The target was the putative auto-transporter adhesin head GIN domain-containing protein from Algibacter lectus.

Target sequence: MGQAQSVEKVKGNRNVTIQQTPVNSFKTIIIDEGFEIDLVYSKEPYVEIETDENIHEFFVLNLRDSVLNIDLTKRVTSKKRLNIKVAYDDFLTTIETRDNAEVHSLSTINADNMTLITSGNSEAGLTIKTENFNFEGLDKSDTKLNVTANTSKVILNGNSKLEL

Starting nanobody (VHH), numbered sequentially along the chain: QVQLQESGGGLVQPGGSLRLSCAASGSTFSTYDMGWYRQDPGKGRELVALINTDGGANYAGSVKGRFTISRDNAKNTVYLEMSSLKPEDTAVYYCNAWRFLLGYGMEDFWGQGTQVTVSS

Co-folded model of the target and the binder:
């Protein structure tokens, strides 16, 4: 099947390996499709993917003008494992989840400003300490937050859900 | 729409100082996060410094302690004070304005760039 016609399929080879790829600093991460991502802090940003060995080459890390997004160039029909960890530094100000994506923080996210936007059927579970917090929930998204902030702006639209 | 115009670039000796300015027009400047990026030929643009709407600033490790970003909302201007300049700071410097708009996504505007050359 040609690439111009449709997205090719791939089956994972069940031999799990870990690849860690350094990335430049980003201020925005957008998680879409069905990706599930864990966020961690690091002075040296990176993306770590634990998955079947033959799937790694189909991941694309798009970083353009400080906006990070992760894609796949093939449809993965089966896999033994997929764990994605994204390390962010002090430049992170915006987290956006779309489609059926999920994002979780493994530790408290500290920032002067933090904006979280959730849409589609996406899910977010985050612990945030910030001066200014902005949140917009859209569609059927489901967000669970533990937030400490000096100021907050919260807007819920559609059937979106927020638990504090 | 926001239009951004950088100025203040030039040729400077190592250890020297420059002040870059970025003037904004056609918008409510105070609602935007502002940033400075730099670009070497053949590379992508690298984030150098960011200043949020409340004045909080963040810096790349390579410039921390040498560069200072600031904003003057009354003049719709963001500045980059550069000191202790090194040859590796040579680049085209771009001003960027960024904000999230409810229902429309992220707005992102760029200036045309100003050249900084650090050479003896």
């Amino acid at each position: 099947m040609g690439q111009a016609q449709s997205v090719e399929k791939v089956k994972g080879n069940r031999n799990v390996t870990i690849q860690q790829t350094p990335v430049n600093s980003f201020k925005t991460i957008i998680i879409d499709e069905g990706f599930e991502i864990d966020l961690v802090y690091s002075k040296e940003p990176y993306v770590e993917i634990e998955t079947d060995e033959n799937i790694h080459e189909f991941f694309v890390l798009n970083l353009r003008d400080s906006v990070l997004n992760i894609d796949l160039t093939k449809r993965v029909t089966s896999k033994k494992r997929l764990n994605i960890k994204v390390a962010y530094d002090d430049f992170l100000t915006t987290i956006e989840t779309r489609d059926n994506a999920e994002v979780h923080s493994l530790s408290t996210i500290n920032a002067d400003n933090m904006t979280l936007i959730t849409s589609g059927n996406s899910e977010a579970g985050l612990t945030i300490k910030t001066e200014n917090f902005n949140f917009e929930g859209l569609d059927k998204s489901d967000t669970k937050l533990n937030v400490t902030a000096n100021t907050s702006k919260v807007i819920l639209n559609g059937n979106s859900k927020l638990e504090l | 729409q926001v239009q951004l115009q950088e100025s203040g670039g030039g040729l400077v000796q190592p250890g020297g100082s420059l002040r870059l300015s970025c003037a904004a027009s056609g918008s409510t400047f105070s609602t935007y996060d502002m940033g400075w990026y730099r670009q070497d030929p053949g590379k992508g643009r690298e984030l150098v410094a960011l200043i949020n709407t409340d004045g909080g600033a963040n810096y790349a490790g390579s410039v921390k302690g040498r560069f200072t970003i600031s904003r003057d909302n009354a003049k719709n201007t963001v500045y980059l004070e550069m000191s202790s300049l090194k040859p590796e700071d040579t680049a085209v410097y771009y001003c960027n304005a960024w904000r999230f708009l409810l229902g429309y996504g992220m707005e992102d505007f760029w200036g045309q760039g100003t050249q900084v050359t650090v050479s003896s």

All structures and outcomes here reflect how a model predicted the interface, and none was measured in an experiment.

Round 1 made the change G103F in the binder's CDR3, and the predicted effect was strongly negative. Gly103 had only grazed the target's Glu136, and with phenylalanine in its place the model could not settle on a binding mode. Glycine takes up little room and allows backbone angles that other residues resist, so this loop may have needed its small size or its flexibility. Without a reliable structure, that remained a guess. The starting design stayed as the baseline.

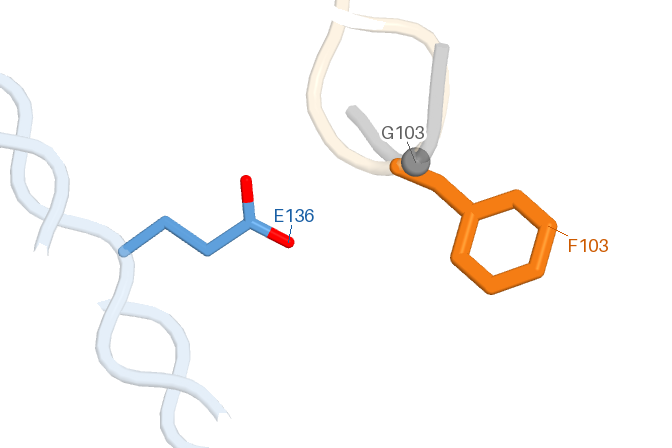
G103F laid onto the earlier design's pose beside the target's Glu136, with the old side chain in gray, the new one in orange and target residues in blue. Only one of the repeated predictions is pictured each time, with dashes for its possible hydrogen bonds; the text goes by what most predictions agree on, which may be fewer bonds.

Round 2 tried G103S at the same position and gave a much poorer predicted binder. Again, the light touch of glycine on the target's Glu136 gave way to an uncertain complex. Serine is small, so bulk alone was an unlikely explanation for both results. The starting CDR3 may have depended on the backbone freedom of glycine, though the contacts could not show this. Gly103 was kept.

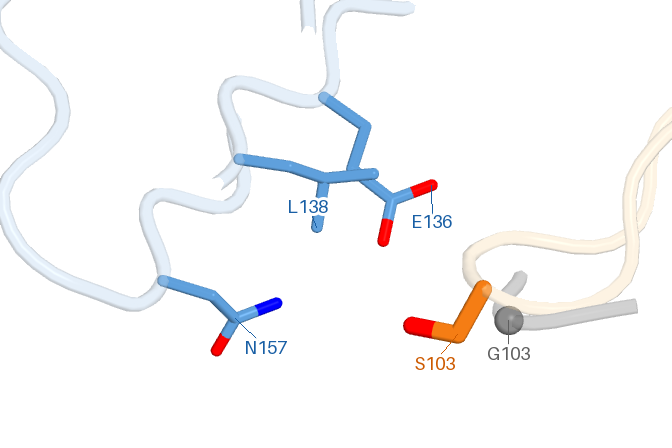
G103S laid onto the earlier design's pose, with the target's Glu136, Leu138 and Asn157.

In round 3, the CDR2 change D54E was predicted to be damaging. The binder's Asp54 had formed a hydrogen bond with the target's Asn132, whereas the glutamate variant could not be placed with confidence. Glutamate keeps the negative charge but carries it one carbon farther out. That extra reach may have spoiled the hydrogen bond or brought the charge closer to acidic target residues nearby. The change was dropped.

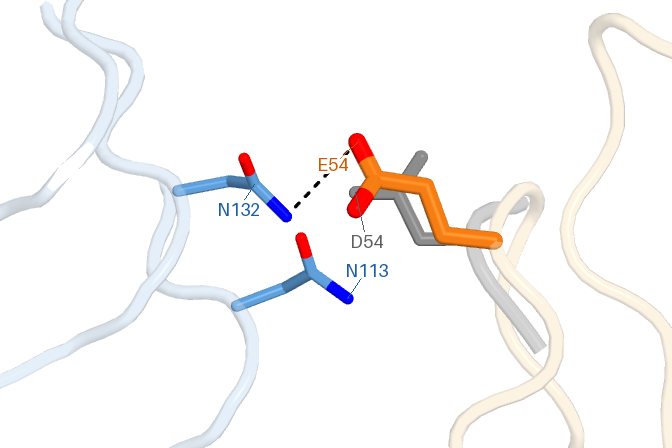
D54E, shown with the target's Asn113 and Asn132.

Round 4 introduced L50N, also in CDR2, which was expected to reduce affinity sharply. Leu50 had rested against the aromatic ring of the target's Phe91, and no dependable arrangement of the two proteins emerged with asparagine there. The two side chains are similar in size, but an amide needs hydrogen bond partners that a phenyl ring supplies poorly. The result suggested that this spot called for a nonpolar side chain, and the baseline retained its leucine.

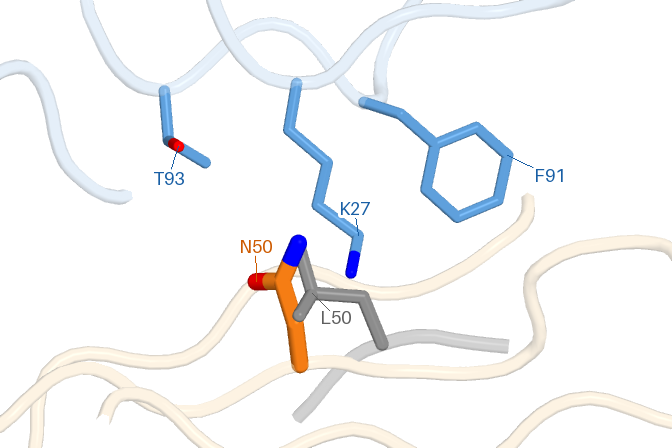
L50N, shown with the target's Lys27, Phe91 and Thr93.

Round 5 brought W98D to CDR3, and the predicted effect was positive. Trp98 had lain against the target's Lys27 and Thr94, while the much smaller Asp98 formed a salt bridge with Lys27. Pairing with the lysine's positive charge was apparently worth more than covering it with a large ring.

The rest of the interface shifted too. The binder's Leu50 gained contact with Lys27, but its Asn52 left the target's Asn113, its Ala60 left Phe91, and the hydrogen bond from Asp54 to Asn132 disappeared. The design advanced despite those losses, and the W98D variant became the baseline.

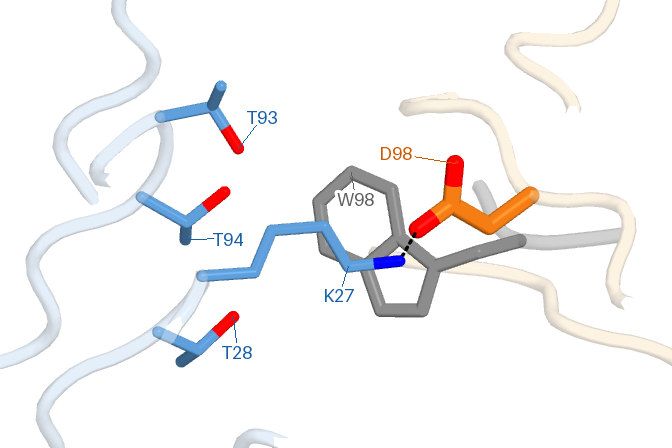
W98D, shown with the target's Lys27, Thr28, Thr93 and Thr94.

Round 6 added L102F in CDR3, a change expected to enhance affinity greatly. Leu102 had packed only against the target's Ile155. Phe102 kept that contact and extended across Asn134, Glu136 and Lys153, on the target's strands. Although these residues have polar or charged tips, the carbon portions of their side chains can support a flat ring, and the broader coverage probably explained much of the gain.

Elsewhere, the binder's framework residue Leu47 picked up contacts with the target's Ser25 and Phe26, and Asp54 recovered its hydrogen bond to Asn132. The new baseline carried both W98D and L102F.

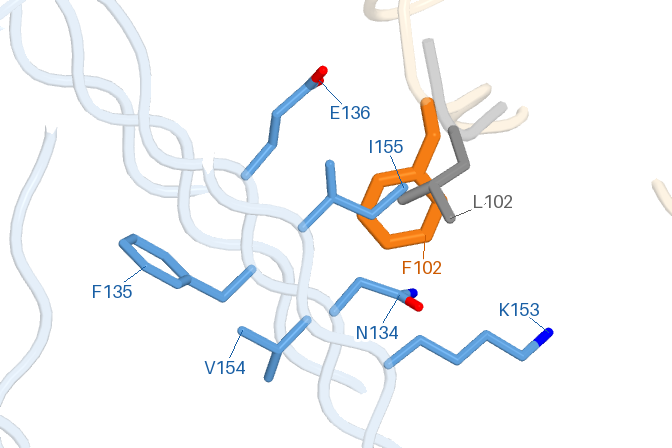
L102F, shown with the target's Asn134, Phe135, Glu136, Lys153, Val154 and Ile155.

In round 7, F102D produced a far poorer predicted binder. The ring that had spanned the target's Asn134, Glu136, Lys153 and Ile155 was gone, and the model no longer found a convincing complex. An aspartate might in principle pair with Lys153, but it would also put a negative charge near Glu136 and offer little to the hydrophobic Ile155. A nearby lysine was evidently not enough to make an acid suitable here. Phe102 stayed.

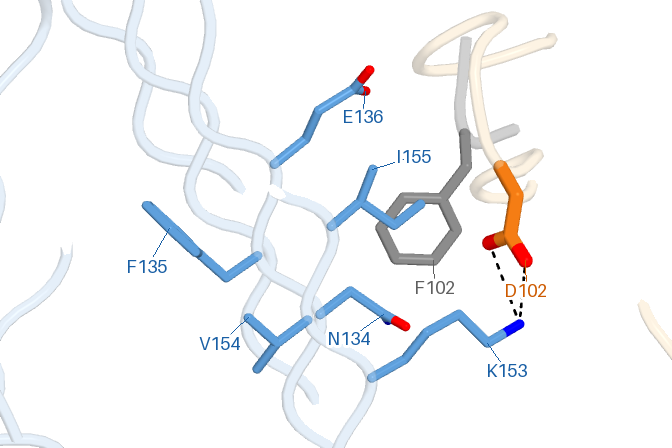
F102D, shown with the target's Asn134, Phe135, Glu136, Lys153, Val154 and Ile155.

Round 8 tested F102S, which was predicted to be highly damaging. Where phenylalanine had made broad contact, Ser102 merely brushed the target's Glu136, Lys153 and Ile155. Since serine is uncharged, this loss could not be put down to repulsion. Taken together, the variants at binder position 102 pointed to a need for nonpolar surface, with phenylalanine ahead of leucine and both small polar residues faring badly. The baseline was unchanged.

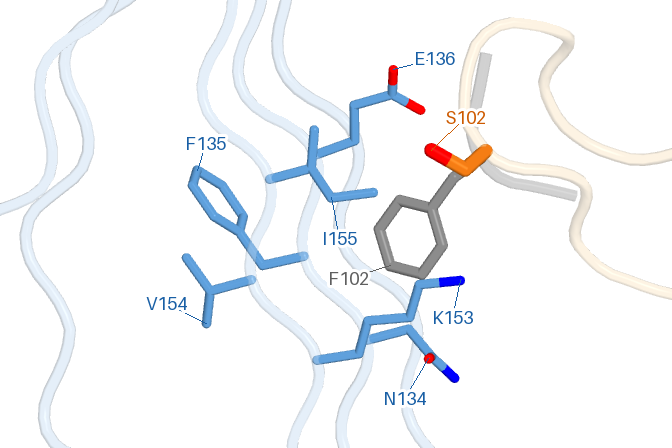
F102S, shown with the target's Asn134, Phe135, Glu136, Lys153, Val154 and Ile155.

Round 9 returned to binder position 103 with G103Y, which was predicted to be tolerated, with essentially no gain or loss. In this baseline, Gly103 made a backbone hydrogen bond to the target's Glu136. Tyr103 preserved that bond and also laid its ring against Ile155, yet the added contact brought no clear benefit.

Glycine was therefore not an absolute requirement. Phenylalanine and serine had been tried before W98D and L102F were in place, and a better anchored CDR3 may have been more forgiving. Because both the side chain and the background differed, the cause could not be isolated. G103Y was not carried forward.

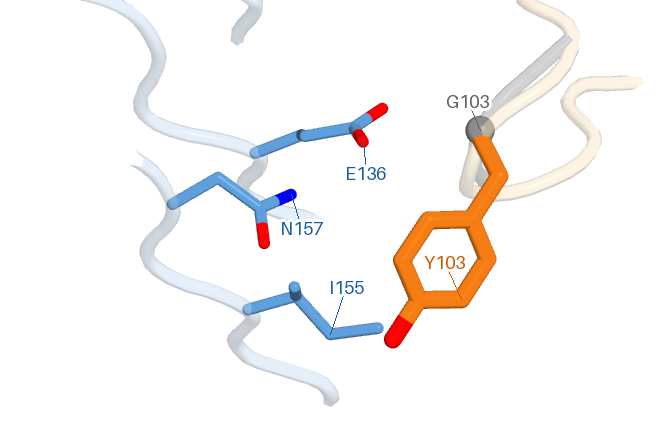
G103Y, shown with the target's Glu136, Ile155 and Asn157.

Round 10 made the CDR2 change D54L, and it was predicted to be advantageous. The hydrogen bond from Asp54 to the target's Asn132 was replaced by packing of Leu54 against Asp112 and Glu131, both in target loops. Removing a negative charge next to these acids plausibly relieved repulsion, a reading that also fitted the poor result for glutamate in round 3.

Neighboring binder residues formed new hydrogen bonds: Asn52 to the target's Asp112, Thr53 to Asn113, and Asn58 to the backbone of Asp90. Meanwhile, Leu47 gave up its contacts with Ser25 and Phe26. Some of the benefit may thus have come from CDR2 seating more closely as a whole. D54L joined W98D and L102F in the baseline.

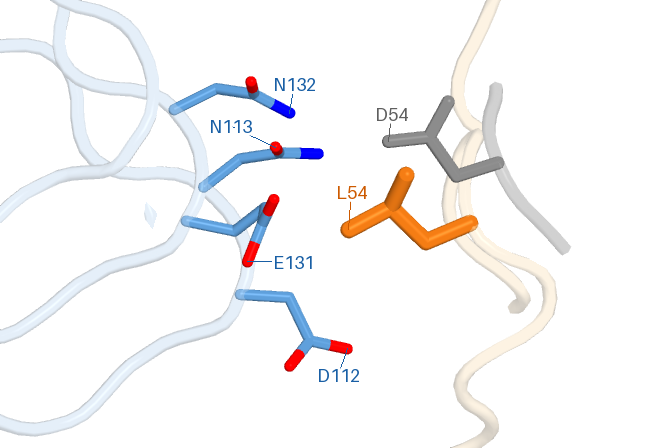
D54L, shown with the target's Asp112, Asn113, Glu131 and Asn132.

For D98F in round 11, the predicted effect was strongly negative. The change removed the carboxylate that had paired with the target's Lys27, and the binder's placement became unreliable. Phenylalanine, like the original tryptophan, offered an aromatic surface but no countercharge. Both comparisons favored aspartate, supporting the idea that the salt bridge was an important anchor. Asp98 was retained.

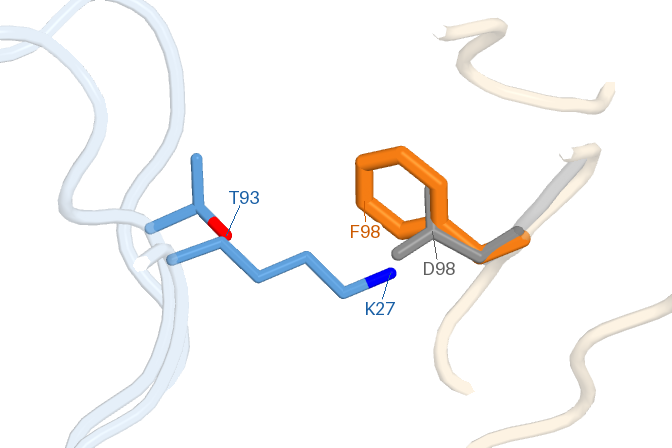
D98F, shown with the target's Lys27 and Thr93.

Round 12 examined Y59I in CDR2, and its predicted effect was roughly neutral. Tyr59 had made only marginal contact with the target's Phe91, and Ile59 did the same. Exchanging an aromatic side chain for a branched aliphatic one probably mattered little because this position lay at the fringe of the interface. The baseline kept Tyr59.

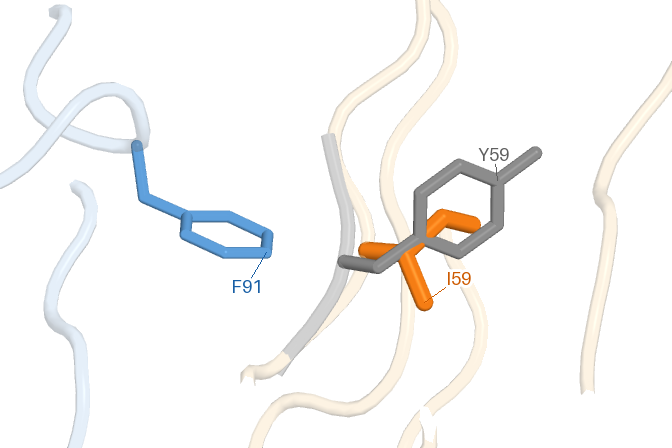
Y59I, shown with the target's Phe91.

In round 13, the CDR3 change F100R was expected to reduce affinity substantially. Phe100 had covered the target's Thr115, Ile117, Asn134 and Glu136, but Arg100 held on to Ile117 alone. It formed no salt bridge with Glu136, despite the opposite charges. The losses reached CDR2, where Thr53 lost its hydrogen bond to the target's Asn113 and Leu54 came away from Asp112 and Glu131. This suggested that the ring helped position the binder beyond its own patch, a job that a flexible, charged chain did poorly. The change was discarded.

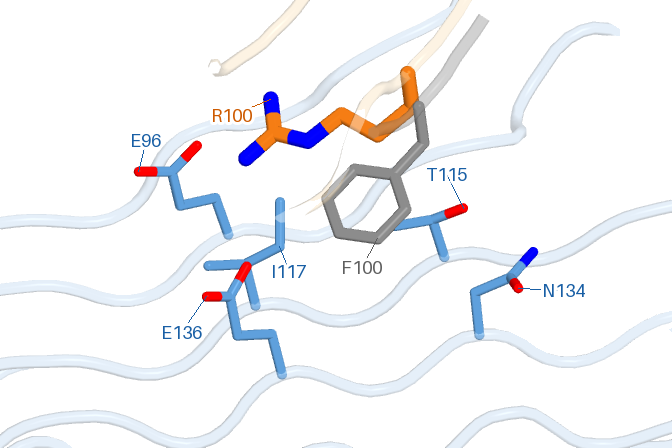
F100R, shown with the target's Glu96, Thr115, Ile117, Asn134 and Glu136.

Round 14 tried F100P, and the variant was a much poorer predicted binder. Of the surface that phenylalanine had covered, from the target's Thr115 and Ile117 across to Asn134 and Glu136, proline managed only a faint touch on Thr115. Proline is largely nonpolar, but its short side chain curls back onto the backbone. It probably lacked the reach for this patch and may also have altered the shape of the loop. Phe100 remained in the baseline.

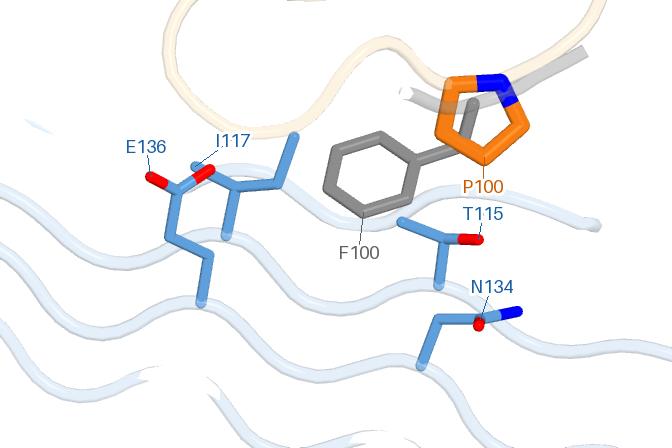
F100P, shown with the target's Thr115, Ile117, Asn134 and Glu136.

Round 15 placed proline in CDR2 through L50P, with a negative predicted effect. Leu50 had been in contact with both Lys27 and Phe91 of the target, and Pro50 kept only Phe91. The setback was milder than with asparagine in round 4, although the baselines differed. Both results were consistent with a preference for a nonpolar side chain, ideally one long enough to reach the lysine as well. Leu50 was kept.

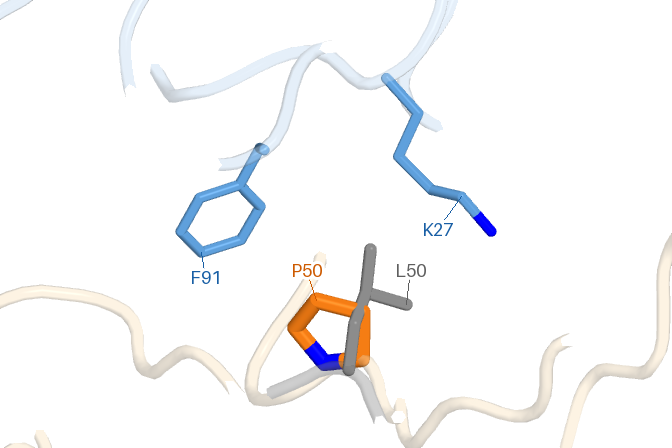
L50P, shown with the target's Lys27 and Phe91.

In round 16, F100G was predicted to be severely damaging. Glycine left no side chain to lie across the target's Thr115, Ile117, Asn134 and Glu136, and the model gave no trustworthy binding mode. Arginine, proline and glycine differ widely in charge and flexibility, so the simplest common explanation was the loss of the ring's broad packing. The baseline stood.

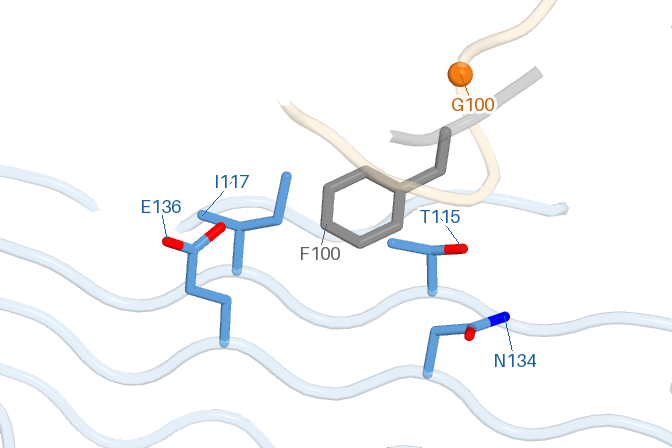
F100G, shown with the target's Thr115, Ile117, Asn134 and Glu136.

The best design was the one reached in round 10, carrying D54L, W98D and L102F. It was a far better predicted binder than the starting nanobody, and its interface was modelled with confidence.

Final sequence: QVQLQESGGGLVQPGGSLRLSCAASGSTFSTYDMGWYRQDPGKGRELVALINTLGGANYAGSVKGRFTISRDNAKNTVYLEMSSLKPEDTAVYYCNADRFLFGYGMEDFWGQGTQVTVSS

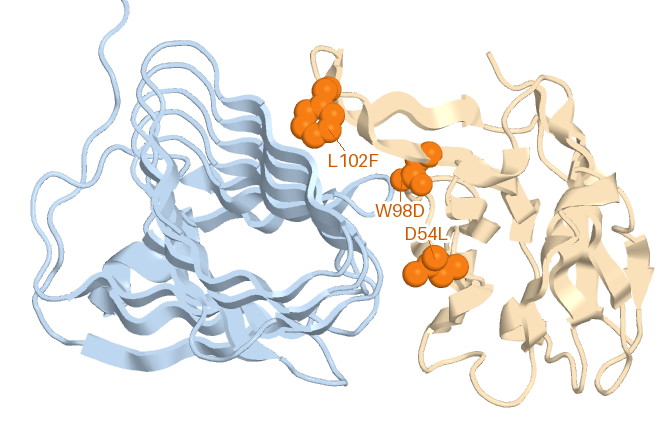
The whole final complex, with the target in pale blue, the binder in pale orange and the side chains that differ from the start as orange spheres.

Against this target, the predictions favored aromatic packing and a salt bridge from CDR3. The binder's Phe100 covered the target's Thr115 and Ile117, its Phe102 covered Lys153 and Ile155, and both rings met Asn134 and Glu136. Binder position 98 did best with an acid facing the target's Lys27. In CDR2, leucine was preferred at position 50, against Phe91 and Lys27, and at position 54, beside Asp112 and Glu131.

Other modelled contacts were never varied, so their individual value remained unknown. The binder's Arg45 formed a salt bridge with Asp65, while Tyr37 and Trp110 lay against that same residue, Leu47 against Phe91, and Met106 against Thr94. Hydrogen bonds linked the binder's Tyr37 to Ser66, Asn96 to Lys27, and Asn52, Thr53 and Asn58 to the target's loops.

The predictions argued against small or charged residues at binder positions 100 and 102, aromatics at 98, acids at 54, and asparagine or proline at 50. Position 59 accepted isoleucine without benefit. At position 103, whose backbone bonded to the target's Glu136, nothing tried was predicted to improve on glycine.